# Mutations in a minibinder against 2-iminobutanoate/2-iminopropanoate deaminase

The target is 2-iminobutanoate/2-iminopropanoate deaminase.

Target sequence: MSIQRIDSGARMSQLVIHNSIAYLAGQVDETSVVGRPAGEQTANILKQIDTYLEKAGTDKTRLLTATIYLADMADFGAMNGAWEAWISPQGLPTRATVEAKLAGPEFTVEIVVTAAI

Starting binder sequence: SLLKGLKLVIVKDNGFTYPALQKNLGTSDLDEAIKKAKEVKKELQKKFGRYFKMSLRKDKNGKYYFLFYFP

Every structure and outcome here is a computed prediction, with no binding measurements behind it.

## Trial 1: R50->L/L56->I

In the binder, loop residue R50 has no lasting target contact, while strand residue L56 rests against target T31 and V33. The double mutant scores far above the start and becomes the parent, the design from which new variants are made. L50 meets target G9, and I56 keeps the old partners. Leucine may suit the exposed glycine backbone, but neither mutation is tested alone.

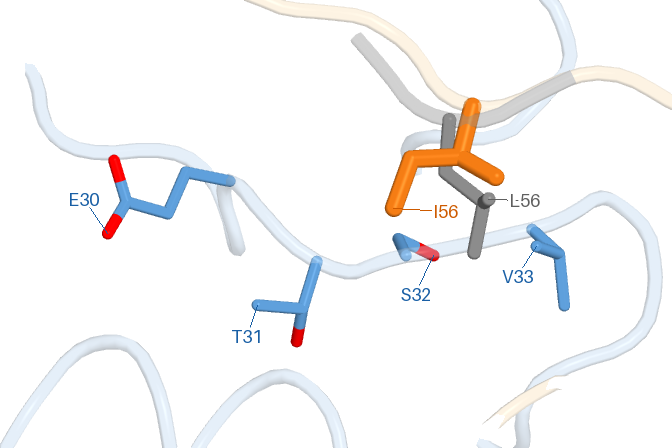
L56->I near target T31 and V33, with the old side chain gray, the new one orange and target residues blue. Dashes in these pictures mark polar contacts in a single prediction; only those that persist from model to model count as bonds in the text.

## Trial 2: Y51->T

Binder loop residue Y51 lies against target D7, S8 and Q14, with a main-chain hydrogen bond to S8. Threonine is predicted to be very harmful. No reliable binding pose emerges, perhaps because the small side chain cannot replace the ring's broad surface.

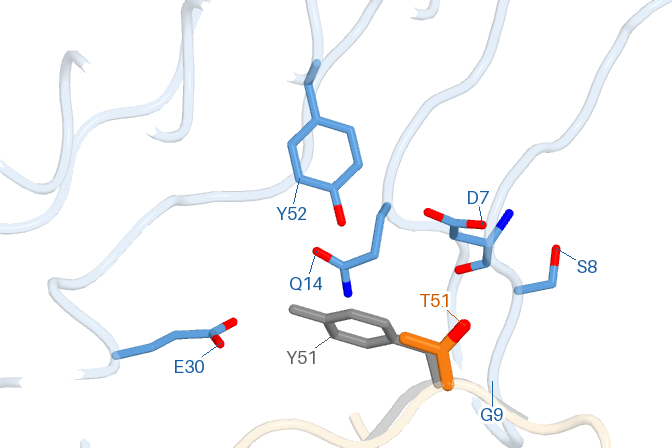
Y51->T near target D7, S8 and Q14.

## Trial 3: R57->A/Y69->V

On the binder's strands, R57 contacts target P105 and forms a salt bridge with E106, while Y69 grazes target F107. The variant scores far below the parent. Its placement is uncertain; losing the salt bridge is a plausible cause, although Y69->V may contribute.

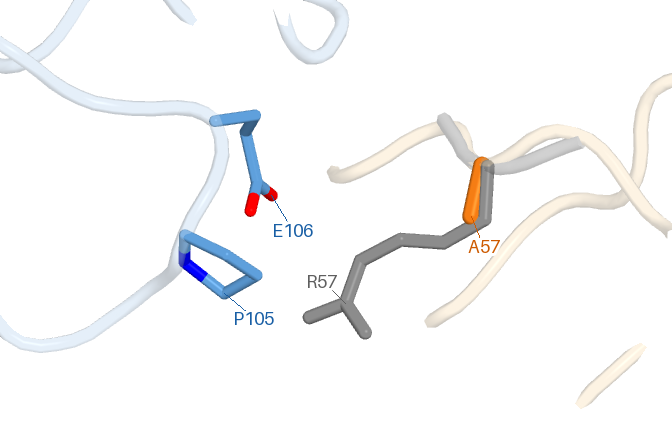
R57->A, superimposed on the parent's pose, near target P105 and E106.

## Trial 4: L25->I/K53->R

Binder L25, in a loop, has no stable target partner, and strand residue K53 brushes target Q14, G26 and V28. The pair is predicted to be harmless but offers no clear gain, so the parent stays. R53 settles against target V28, while I25 remains unengaged.

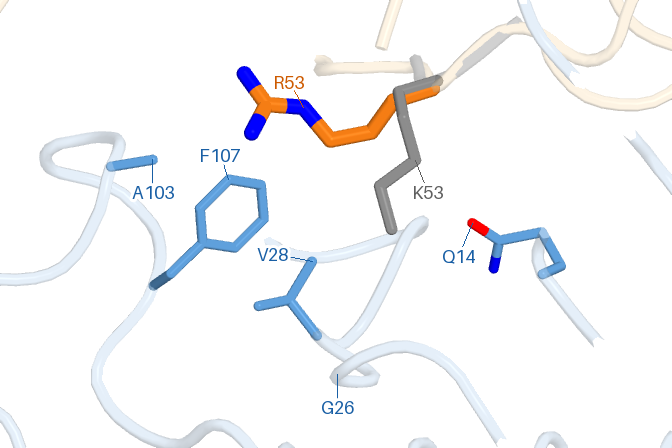
K53->R near target Q14, G26 and V28.

## Trial 5: K53->R

The same lysine, loosely touching target Q14, G26 and V28, now changes alone. This mutation is predicted to be helpful and is kept. Arginine contacts target V28 and E30, probably aided by its reach and broad, positive tip. L25->I apparently offsets this benefit in the previous trial, for reasons the contacts do not reveal.

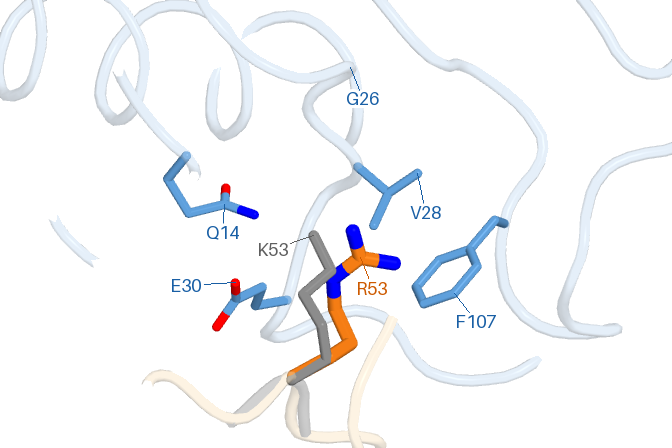
K53->R near target V28 and E30.

## Trial 6: N14->K/I34->R

Binder loop residue N14 touches target K101 and hydrogen-bonds to the backbone of L102 and A103; helix residue I34 meets target T31. Together the mutations score far below the parent. K14 loses those bonds and only skims K101. R34 bonds to the T31 backbone but approaches the positive target R36, so both lost bonds and repulsion may matter.

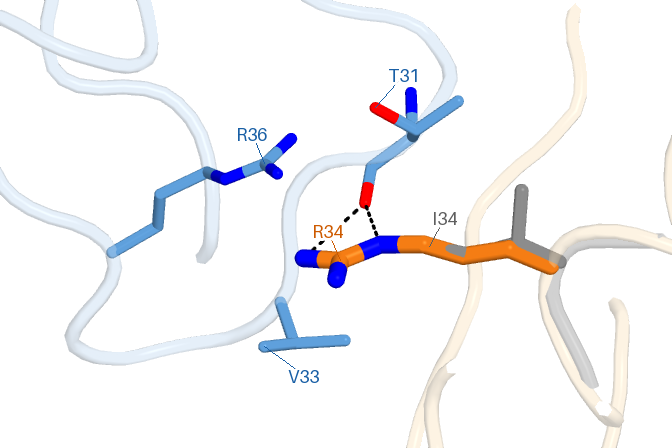
I34->R near target T31 and R36.

## Trial 7: F16->R/F70->Q

Binder strand residue F16 rests on target A103, while loop residue F70 contacts target A10 and bonds through its backbone to R11. The variant scores above the parent and replaces it. R16 scarcely reaches A103, but Q70 adds contact with target G9 and a hydrogen bond to the A10 backbone. That bond may explain the gain, though the mutations are not separated.

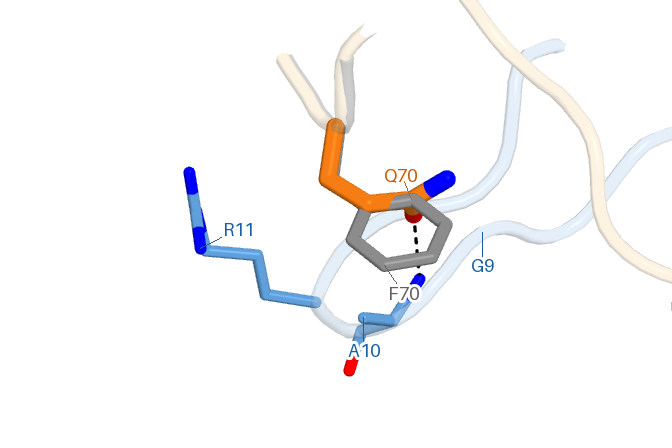
F70->Q near target G9, A10 and R11.

## Trial 8: R16->F/I56->P

Binder R16 grazes target A103, and I56 sits against target T31 and V33. This combination is predicted to be harmful. F16 regains its A103 packing and P56 adds target S32, but binder M54 loses its packing with target E30, as does binder R57 with target P105. Proline, lacking a backbone NH, may disturb their strand.

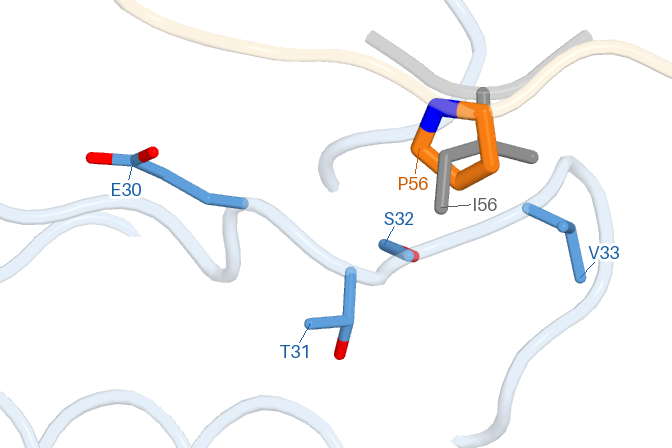
I56->P near target T31, S32 and V33.

## Trial 9: L50->W/Q70->N

Binder L50 and Q70 both touch target G9, and Q70 also bonds to target A10 and R11. The variant scores below the parent. W50 still meets G9, whereas N70 loses that contact and the A10 hydrogen bond. Asparagine may be too short, although tryptophan's bulk could also count.

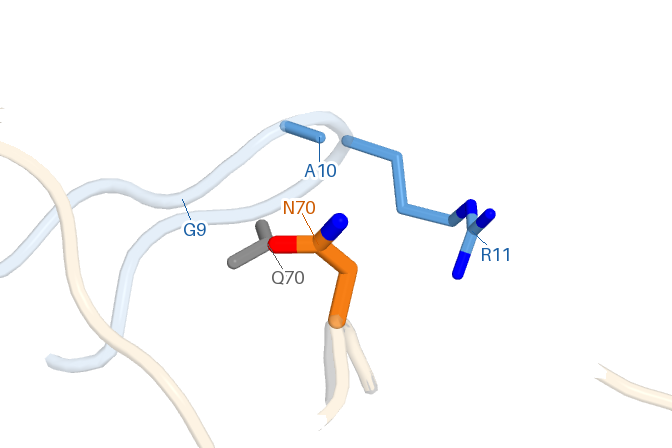
Q70->N near target G9, A10 and R11.

## Trial 10: Q70->L

Only binder Q70 changes, with its contacts along target G9, A10 and R11. Leucine is predicted to be strongly harmful. The complex has no dependable pose. Losing the amide's hydrogen bond probably contributes, but cannot be the whole explanation, since earlier designs hold a pose with phenylalanine here.

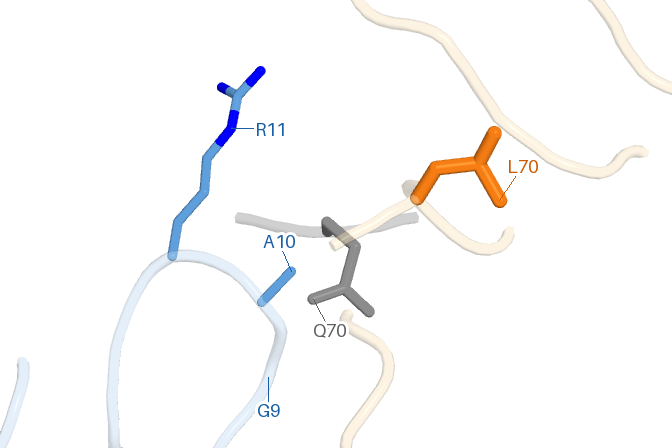
Q70->L near target G9, A10 and R11.

## Trial 11: N14->D/Q70->L

In this parent, N14 touches target K101 and bonds to the L102 backbone, while Q70 lines target G9 to R11. The pair scores far below the parent and cannot be placed reliably. Aspartate lacks asparagine's hydrogen-bond donor, but Q70->L alone has a similar outcome, leaving the effect of N14->D unknown.

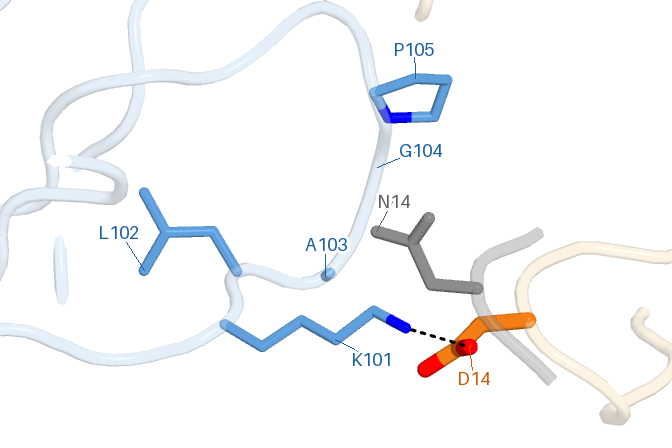
N14->D near target K101, L102 and A103.

## Trial 12: L50->Q/Y51->T

Binder L50 covers target G9, while Y51 contacts target D7 and Q14 and pairs with the S8 backbone. Replacing both is predicted to be very harmful. Q50 retains G9, and T51 gains hydrogen bonds to the D7 and G9 backbone but loses Q14. The added bonds seem a poor substitute for the ring's packing.

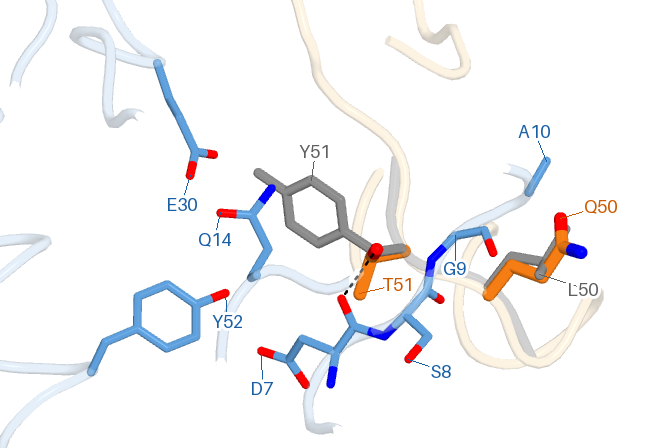
L50->Q/Y51->T near target D7, S8, G9 and Q14.

## Trial 13: L50->R/I56->L

Binder L50, against target G9, and I56, against target T31 and V33, revert to their starting residues. The result scores below the parent. R50 shifts to target A10, L56 retains only V33, and binder L30 loses V33. Looser packing is a likely cause, consistent with the first trial.

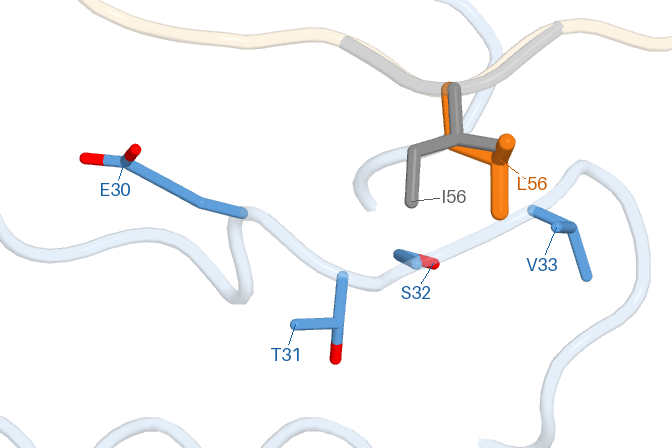
I56->L near target T31 and V33.

## Trial 14: Y51->L

Leucine replaces the binder tyrosine that spans target D7 and Q14 and bonds to S8. It scores far below the parent. L51 touches target D7, S8, G9 and Q14, but the main-chain bond disappears and binder Q70 loses G9. Hydrophobic contact alone thus appears insufficient; the ring may help position the loop.

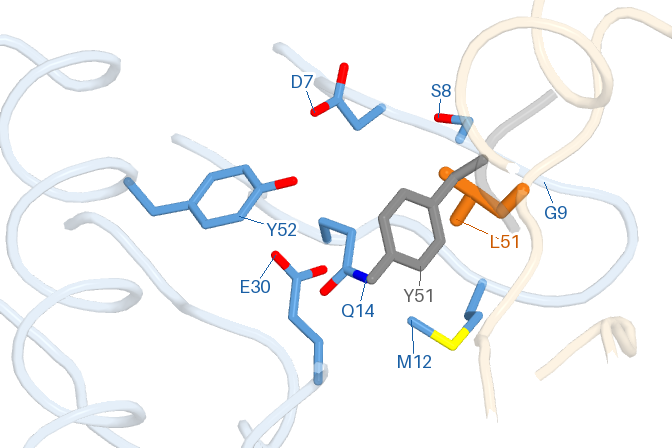
Y51->L near target D7, S8, G9 and Q14.

## Trial 15: Y51->H/S55->N

Binder Y51 engages target D7, S8 and Q14, and strand residue S55 hydrogen-bonds to target E106. These mutations are predicted to be harmful. H51 preserves tyrosine's contacts, and N55 keeps the E106 bond while adding packing, so the contacts do not explain the decline. It is milder than with threonine or leucine at 51, which fits a preference for an aromatic ring.

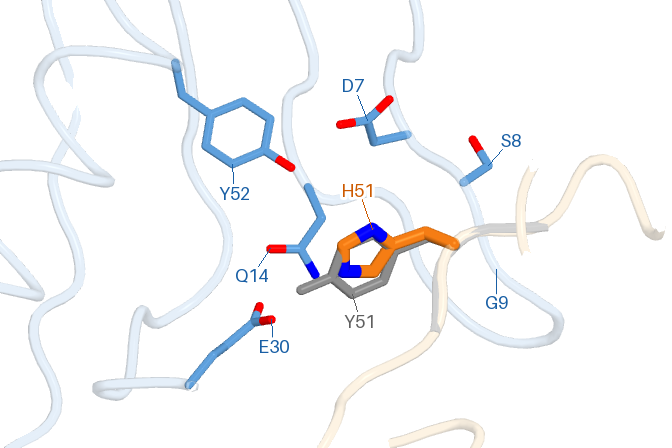
Y51->H near target D7, S8 and Q14.

## Trial 16: D13->V/P71->Q

Binder strand residue D13 meets target P105, while terminal P71 rests on target M12 and bonds through its backbone to R11. The variant scores below the parent. Both new residues make only glancing contacts, and binder N14, R53 and R57 also lose interactions, suggesting a wider shift that either mutation could cause.

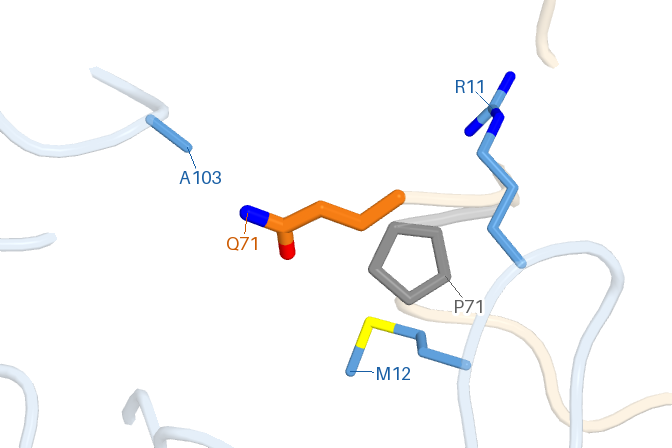
P71->Q near target R11, M12 and A103.

## The resulting design and the target's preferences

The best design comes from trial 7 and carries F16->R/R50->L/K53->R/L56->I/F70->Q. It scores far above the start, and its interface is predicted with confidence.

Final sequence: SLLKGLKLVIVKDNGRTYPALQKNLGTSDLDEAIKKAKEVKKELQKKFGLYFRMSIRKDKNGKYYFLFYQP

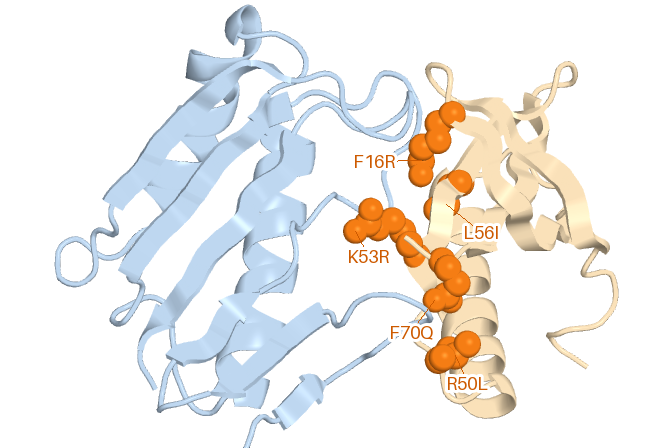
The final complex, with the target pale blue, the binder pale orange and side chains differing from the start as orange spheres.

Along target D7 to Q14, the predictions favor a binder that combines packing with hydrogen bonds to exposed backbone. Tyrosine at binder position 51 and glutamine at 70 have the clearest support; leucine at 50 and proline at 71 are supported only by paired mutations.

Against target V28 to V33, they favor arginine at binder position 53 and, less certainly, isoleucine at 56. Binder L30, I34 and M54 supply further nonpolar packing, and K41 forms a salt bridge with target E30. At target K101 to E106, the favored binder offers packing from D13, hydrogen bonds from the small polar N14 and S55, and a positive R57 opposite target E106.

The predictions argue against threonine or leucine at binder position 51 and leucine at 70. More tentatively, they discourage proline at 56, removing the charge at 57, and placing positive side chains at 14 and 34, beside target K101 and R36.